User: The target is a clan AA aspartic protease from a Chloroflexota bacterium.

Target sequence, numbered sequentially: MLTGRINNLQARVTVEILDSNGQSNPIEVLLDTGFDGQLSLPVFVVRQFNLGRGILRFGELADGTQVQFMSYRATVLWDGQRRQVEVIESGNDPLLGMELLLGSRVTLEVRDGGPVTITPLP

Starting nanobody, also numbered sequentially: EVQLQASGGGLVQAGGSLRLSCAASRSIYAFLVTGWYRQAPGKQRELVASISLLGITNYPDSVKGRFAISRDNAENTVYLQMNSLKPEDTAVYYCNTASFRGRQFWGQGTQVTVSS

Modelled complex:
């Protein structure tokens, strides 16, 4: 079970991310149902955790033009289990995306300080 | 749903400058890969700048050295700086972005008119 709180109308949960030394680092991430990847981290976090070599990826614009970007592999603790995830670097807010939430029940009580929980679906 | 808002167009004399903005209604995935397009009356829409999440930019020869695409630190707005504008740059300018999984989103156009 992952847990968090509503603050300033944002749902944030704590995710434990392993650095290159295998040490667990708690990071608050914004739950973003509009993000269709797994995890997004700021550049400084990616470098601080030394997540290793990037993986070259291509995004495609509407006219078929391909544009390069980088993703990284990381390990998180998800429901008490190590899980490999793909990280993209982006803005200042760490984000938790729908691809990582797949197979989960997300419960929100939408009020200031309201609980957020993420539990596996049966 | 991601909504993109392109703004900053207007009327400018040849040799002038404009800065266009493309702001997303949601924070992040809308800007993994972003392109600026333009369409003049009777012409096909054409790409004039692109920027990746890594900050890699690309331009066609027609605008290279005059146009610059950038992202702000908040990663939710992409800019197109247009310098040394020519009457041939007159068009409606659109932004397009693709999500991590390839979903496409378009902004409404903003008119740029360059007078001689």
């Amino acid at each position: 079970m992952l847990t968090g709180r509503i603050n300033n109308l944002q749902a944030r949960v704590t995710v434990e991310i392993l650095d290159s030394n295998g040490q667990s680092n708690p990071i608050e991430v914004l739950l973003d149902t509009g993000f269709d990847g797994q995890l997004s981290l700021p550049v400084f976090v990616v470098r601080q955790f030394n997540l290793g070599r990037g993986i070259l990826r291509f995004g495609e614009l509407a006219d078929g033009t391909q544009v390069q970007f980088m993703s990284y592999r990381a390990t998180v603790l998800w429901d008490g289990q190590r899980r490999q995830v793909e990280v993209i670097e982006s803005g200042n807010d760490p984000l938790l995306g729908m691809e990582l939430l797949l197979g989960s029940r997300v419960t929100l009580e939408v009020r200031d300080g309201g609980p957020v929980t993420i539990t596996p679906l049966p | 749903e991601v909504q993109l808002q392109a703004s900053g167009g207007g009327l400018v004399q040849a040799g002038g400058s404009l800065r266009l903005s493309c702001a997303a209604s949601r924070s992040i995935y809308a800007f993994l890969v972003t392109g600026w397009y333009r369409q003049a009356p009777g012409k096909q829409r054409e790409l004039v700048a692109s920027i990746s999440l890594l900050g890699i930019t690309n331009y066609p020869d027609s605008v290279k050295g005059r146009f610059a695409i950038s992202r702000d630190n908040a990663e939710n707005t992409v800019y197109l700086q247009m310098n040394s504008l020519k009457p041939e740059d007159t068009a409606v300018y659109y932004c397009n972005t693709a999500s991590f999984r390839g979903r496409q989103f378009w902004g409404q156009g903003t008119q740029v008119t360059v007078s001689s």

All structures and binding outcomes here are computed predictions, not measurements.

Estimate whether isoleucine in place of the binder's Ser27, arginine in place of Tyr29 and asparagine in place of Ser99 together improve, impair or maintain binding.

Reply: They likely impair it. Originally, Ser99 in CDR3 hydrogen-bonds to target Asp36, while the two CDR1 residues make little contact. The variant cannot be placed reliably, so the cause is unclear.

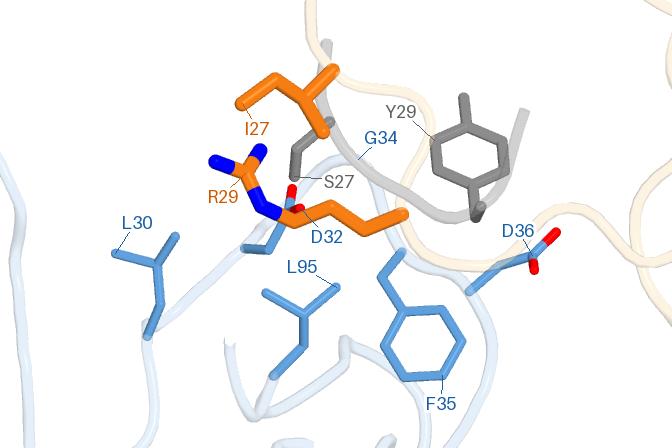
Binder Ile27 and Arg29 overlaid on the earlier pose near target Asp32 and Leu95, with old side chains gray, new ones orange and target residues blue. Only one of the repeated predictions is pictured each time, with dashes for its possible hydrogen bonds; the text follows the consensus of the predictions, so the two can differ.

User: Does glycine in place of Ala30 reduce the binder's predicted affinity?

Reply: No, it is predicted to raise it, and this becomes the baseline. The CDR1 alanine has no steady contact, whereas glycine brushes target Asp32, Phe35 and Leu95. The backbone of binder Tyr29 gains a hydrogen bond to target Asn92, suggesting that losing the methyl lets the loop settle closer.

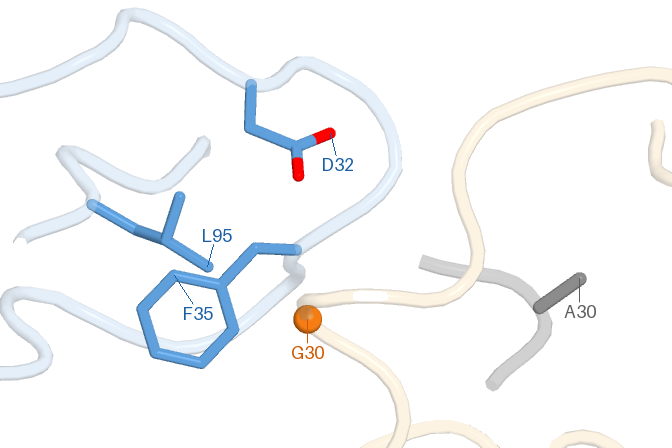
Glycine in place of Ala30 near target Asp32, Phe35 and Leu95, with the old binder overlaid on the new pose.

User: Is methionine in place of Phe100 neutral for binding?

Reply: No, it is predicted to be detrimental. This CDR3 residue still meets target Phe35, Phe69 and Ile88 but stops packing against Asp36 and Gly37. A flexible chain probably fits this hydrophobic patch less well than a ring.

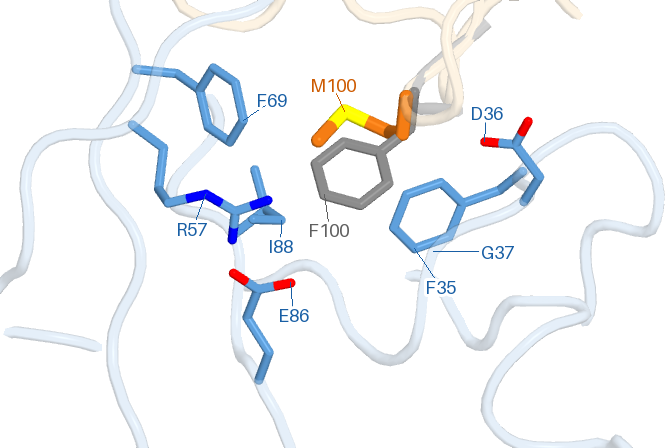
Methionine in place of Phe100, by target Phe35, Phe69 and Ile88.

User: How would you expect isoleucine in place of Asn96 to affect binding?

Reply: It likely impairs it greatly. Asn96 in CDR3 only grazes target Ala62, and the variant has no dependable pose, so contacts do not explain the loss.

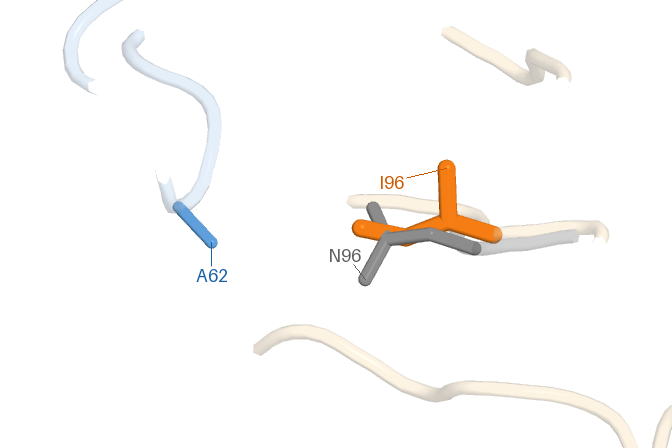
Isoleucine in place of Asn96, near target Ala62.

User: Does histidine in place of Gln104 lower predicted affinity?

Reply: No, modelled affinity rises greatly, and the mutation is kept. Glutamine at this CDR3 position rests against target Ala62. Histidine does too, adding contact with Leu61 and a hydrogen bond to Glu60's backbone. Its compact polar ring seems suited to both jobs.

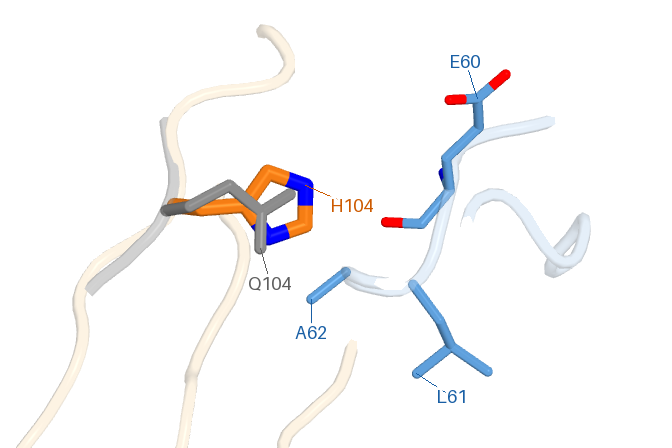
Histidine in place of Gln104, beside target Glu60, Leu61 and Ala62.

User: Is it neutral to put serine in place of Leu53, tyrosine in place of Phe100 and asparagine in place of Gly102?

Reply: No, it is predicted to be beneficial, and all three join the baseline. In CDR2, Ser53 gives up leucine's packing against target Ser90 but retains the backbone bond to Gly91. Binder Tyr100 keeps phenylalanine's contacts. Asn102 in CDR3 adds a hydrogen bond to target Glu60's backbone, a plausible contribution that is not isolated here.

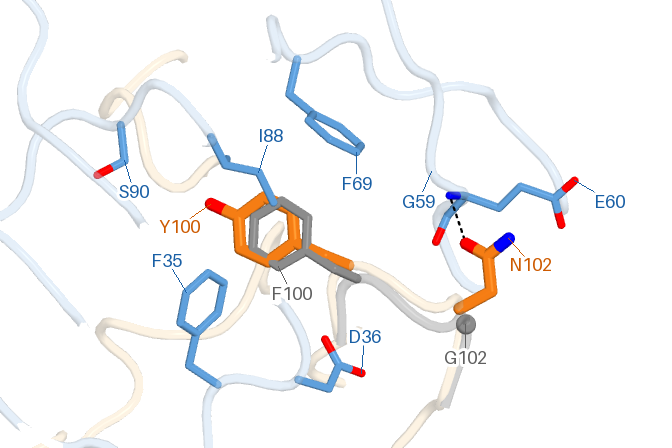
The new binder Tyr100 and Asn102, with target Phe35, Glu60 and Phe69.

User: Estimate the effect of asparagine in place of Arg26, arginine in place of Gly30 and valine in place of Leu32.

Reply: These CDR1 mutations likely impair binding severely. Position 26 loses its salt bridge to target Asp32 and hydrogen bond to Thr33, although binder Arg30 now pairs with that aspartate. The shorter Val32 keeps target Phe69 but loses Gly59 and Val67. Backbone bonds to target Gly91 and Asn92 also disappear.

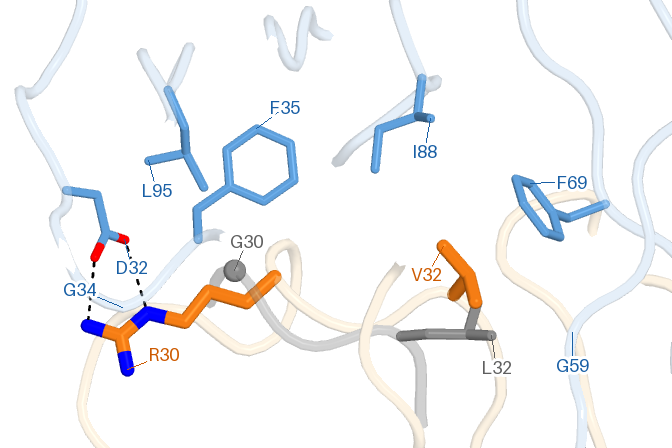
The new binder Arg30 and Val32, with target Asp32, Phe35 and Phe69.

User: Does valine in place of Tyr100 reduce predicted affinity?

Reply: Yes, computed affinity falls sharply. Valine keeps target Phe35 and the backbone bond to Asp36, but appears too short to reach Phe69 and Ile88.

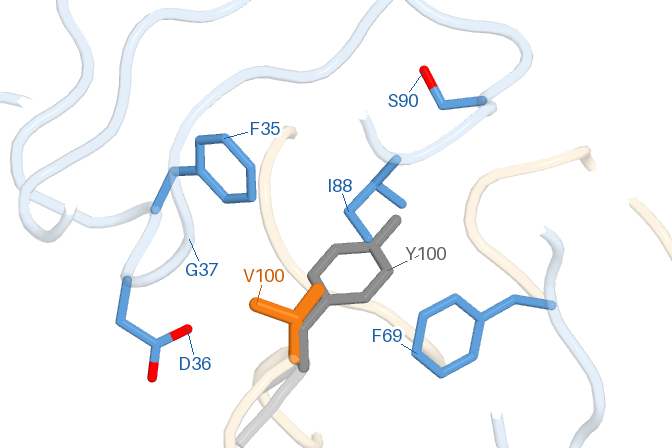
Valine in place of Tyr100, by target Phe35, Phe69 and Ile88.

User: Are leucine in place of Ser27, valine in place of Ser50 and phenylalanine in place of Leu54 neutral together?

Reply: No, they are expected to be detrimental. Leu27, like serine, only skims the target. In CDR2, Val50 loosens contact with target Leu61, while Phe54 extends beyond target Ser90 to Val43 and Gly91. The backbone bond to Gly91 and binder Arg103's salt bridge to target Asp36 are lost, perhaps outweighing the added packing.

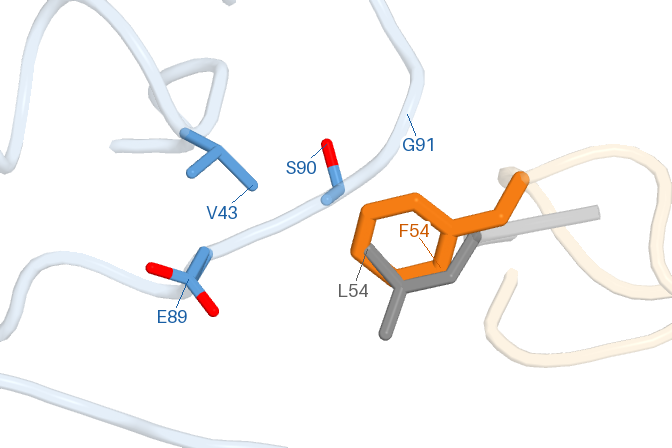
Phenylalanine in place of Leu54, near target Val43, Ser90 and Gly91.

User: Would serine in place of Arg101 improve, impair or maintain binding?

Reply: It likely maintains it, and the baseline keeps arginine. This CDR3 position loses its salt bridge to target Glu99, but serine hydrogen-bonds to Asp36, and binder Asn73 gains a bond to target Asn92. The bridge may be dispensable, or its loss offset.

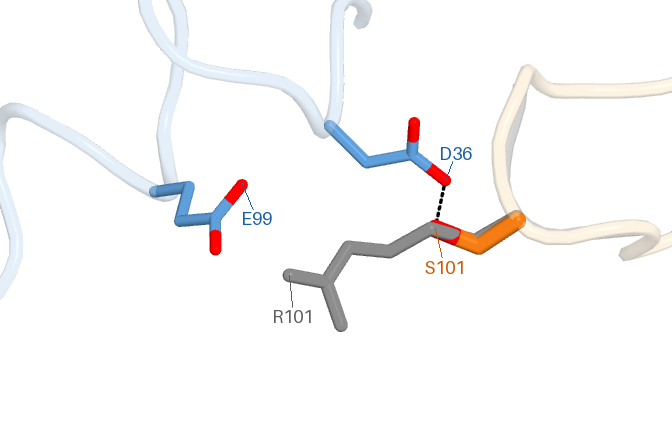
Serine in place of Arg101, with target Asp36 and Glu99.

User: Does predicted affinity drop with serine in place of Gly30, phenylalanine in place of Leu54 and glycine in place of Ser99?

Reply: Yes, it is predicted to drop steeply. Glycine lacks the hydroxyl that Ser99 can offer target Asp36, and serine may crowd binder position 30. Without a trustworthy pose, no single mutation can be blamed.

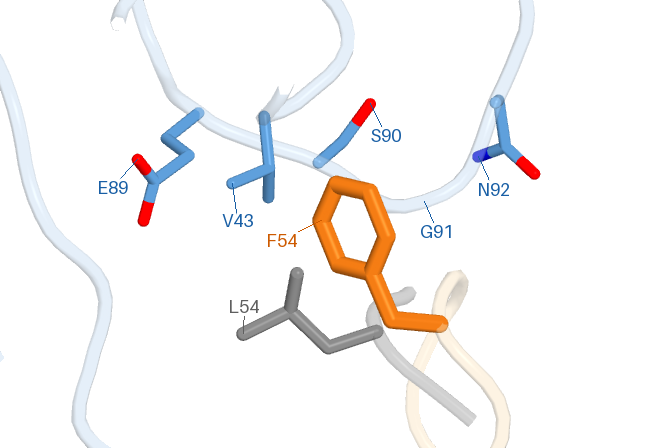
Phenylalanine in place of Leu54, overlaid on the earlier pose near target Val43 and Ser90.

User: Is tyrosine in place of Gly30 a neutral change?

Reply: No, it is predicted to be highly detrimental. Tyrosine lies against target Gly34 and Phe35, which glycine only brushes, but the binder loses hydrogen bonds to target Thr33, Gly91 and Asn92. The bulk probably displaces neighbouring residues.

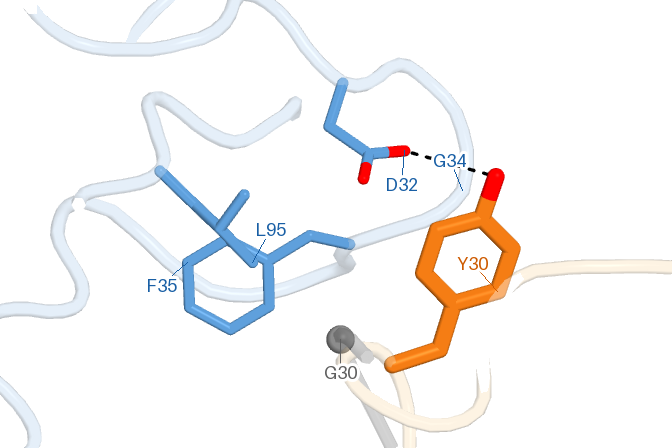
Tyrosine in place of Gly30, beside target Gly34 and Phe35.

User: Estimate what glutamate in place of Tyr100 does to binding.

Reply: It likely impairs it greatly, and no reliable pose emerges. A negative charge is presumably unwelcome where tyrosine sits against target Phe35, Phe69 and Ile88, close to acidic Asp36.

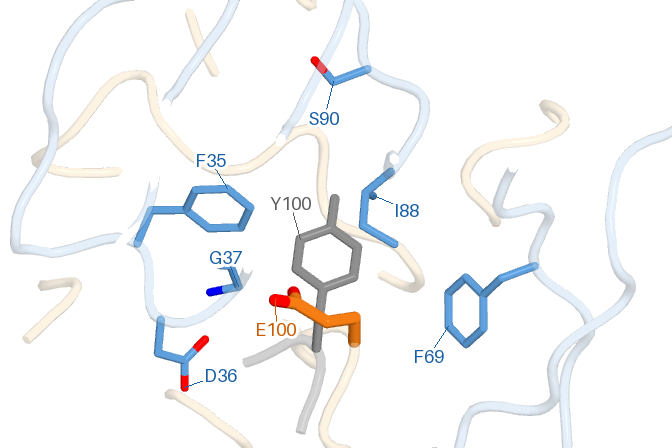
Glutamate in place of Tyr100, with target Phe35, Asp36 and Phe69.

User: Does leucine in place of Tyr100 weaken predicted binding?

Reply: Yes, modelled binding is much weaker. Leucine retains target Phe69, Ile88 and the backbone bond to Asp36 but loses Phe35. Hydrophobicity alone seems insufficient without an aromatic ring.

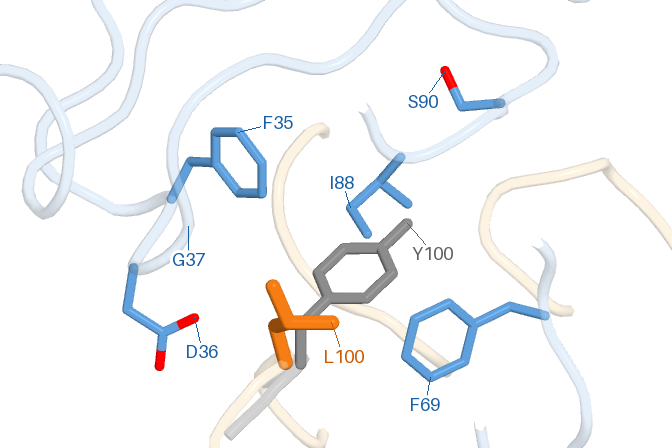
Leucine in place of Tyr100, by target Phe35, Phe69 and Ile88.

User: Is a variant with phenylalanine in place of Asn96, lysine in place of Arg101 and tryptophan in place of His104 neutral?

Reply: No, it is expected to be very detrimental. Lysine preserves the salt bridge to target Glu99, and both new rings meet Leu61. However, binder positions 102 and 104 lose their bonds to target Glu60's backbone, possibly through crowding by those rings.

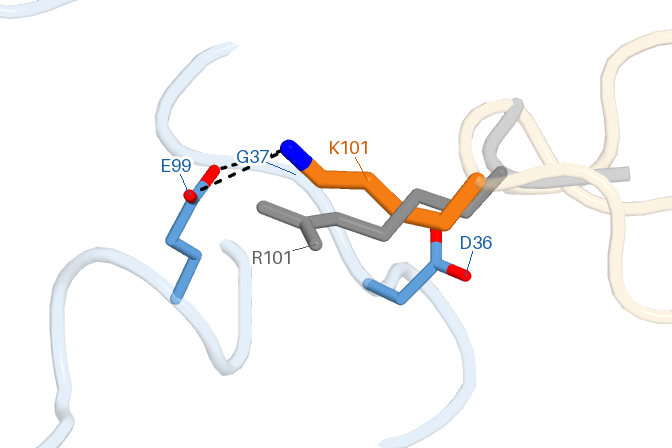
Lysine in place of Arg101, near target Asp36 and Glu99.

User: How would binding fare with valine in place of Gly30, histidine in place of Arg101 and threonine in place of Asn102?

Reply: It likely suffers greatly. Val30 meets target Phe35, and His101 hydrogen-bonds to target Glu99 instead of forming a salt bridge. Thr102 loses the bond to target Glu60. The binder shifts and releases target Asn92, consistent with crowding at position 30, though the effects cannot be separated.

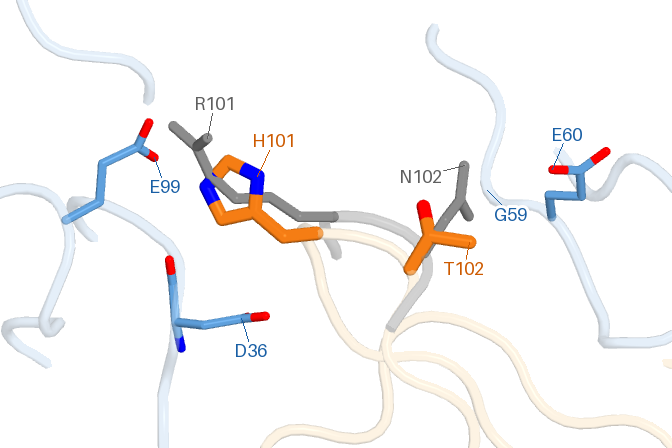
The new binder His101 and Thr102, with target Asp36, Glu60 and Glu99.

User: Do leucine in place of Ile28, alanine in place of Tyr29 and tyrosine in place of Phe31 reduce predicted affinity?

Reply: No, they are predicted to raise it, and these CDR1 mutations are kept. Position 28 still has no steady contact, and Ala29 preserves the packing and backbone bond with target Asn92. Tyr31 stays against target Gly34 and adds a hydrogen bond to its backbone. That may help, although the mutation is not tested alone.

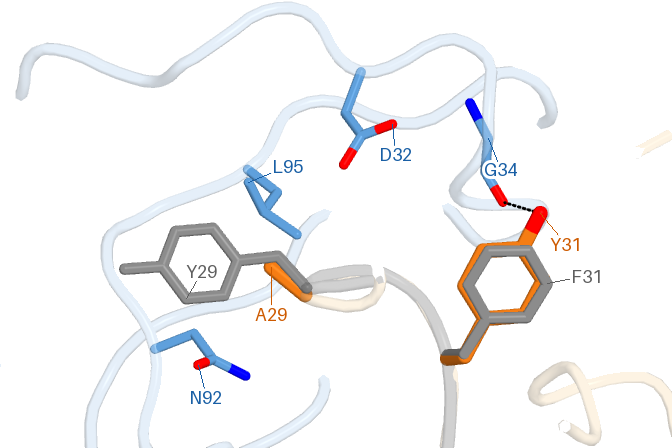
The new binder Ala29 and Tyr31, with target Gly34 and Asn92.

User: Which design is best overall?

Reply: This baseline, predicted to bind far better than the start: EVQLQASGGGLVQAGGSLRLSCAASRSLAGYLVTGWYRQAPGKQRELVASISSLGITNYPDSVKGRFAISRDNAENTVYLQMNSLKPEDTAVYYCNTASYRNRHFWGQGTQVTVSS

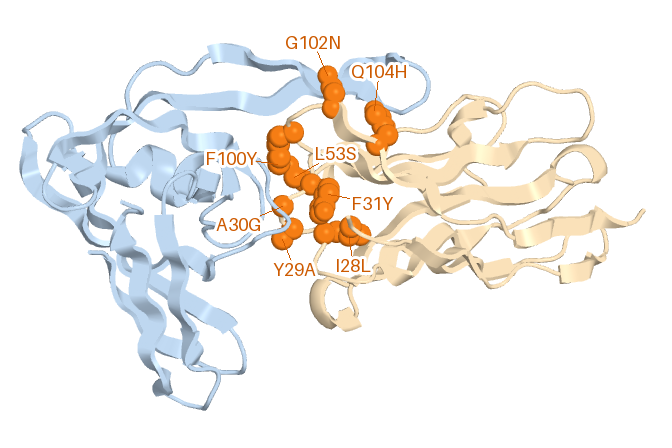
The final complex, with the target pale blue, the binder pale orange and mutated side chains as orange spheres.

User: What does this target want from a binder?

Reply: The predictions favor phenylalanine or tyrosine at binder position 100, against target Phe35, Phe69 and Ile88. They also favor histidine at 104, beside target Glu60 to Ala62, and glycine at 30, where room seems scarce.

Around these, the best design pairs Arg26 with target Asp32 and Ser99 with target Asp36, while its hydrophobic Leu32, Val33 and Leu47 cover the target patch of Leu61, Val67 and Phe69. Binder Tyr31 and Asn102 offer hydrogen bonds to the target backbone, though their support comes only from combined mutations. Position 101 tolerates serine.

The predictions argue against nonaromatic residues at 100, isoleucine at 96, bulk at 30, and extra packing gained at the expense of backbone hydrogen bonds.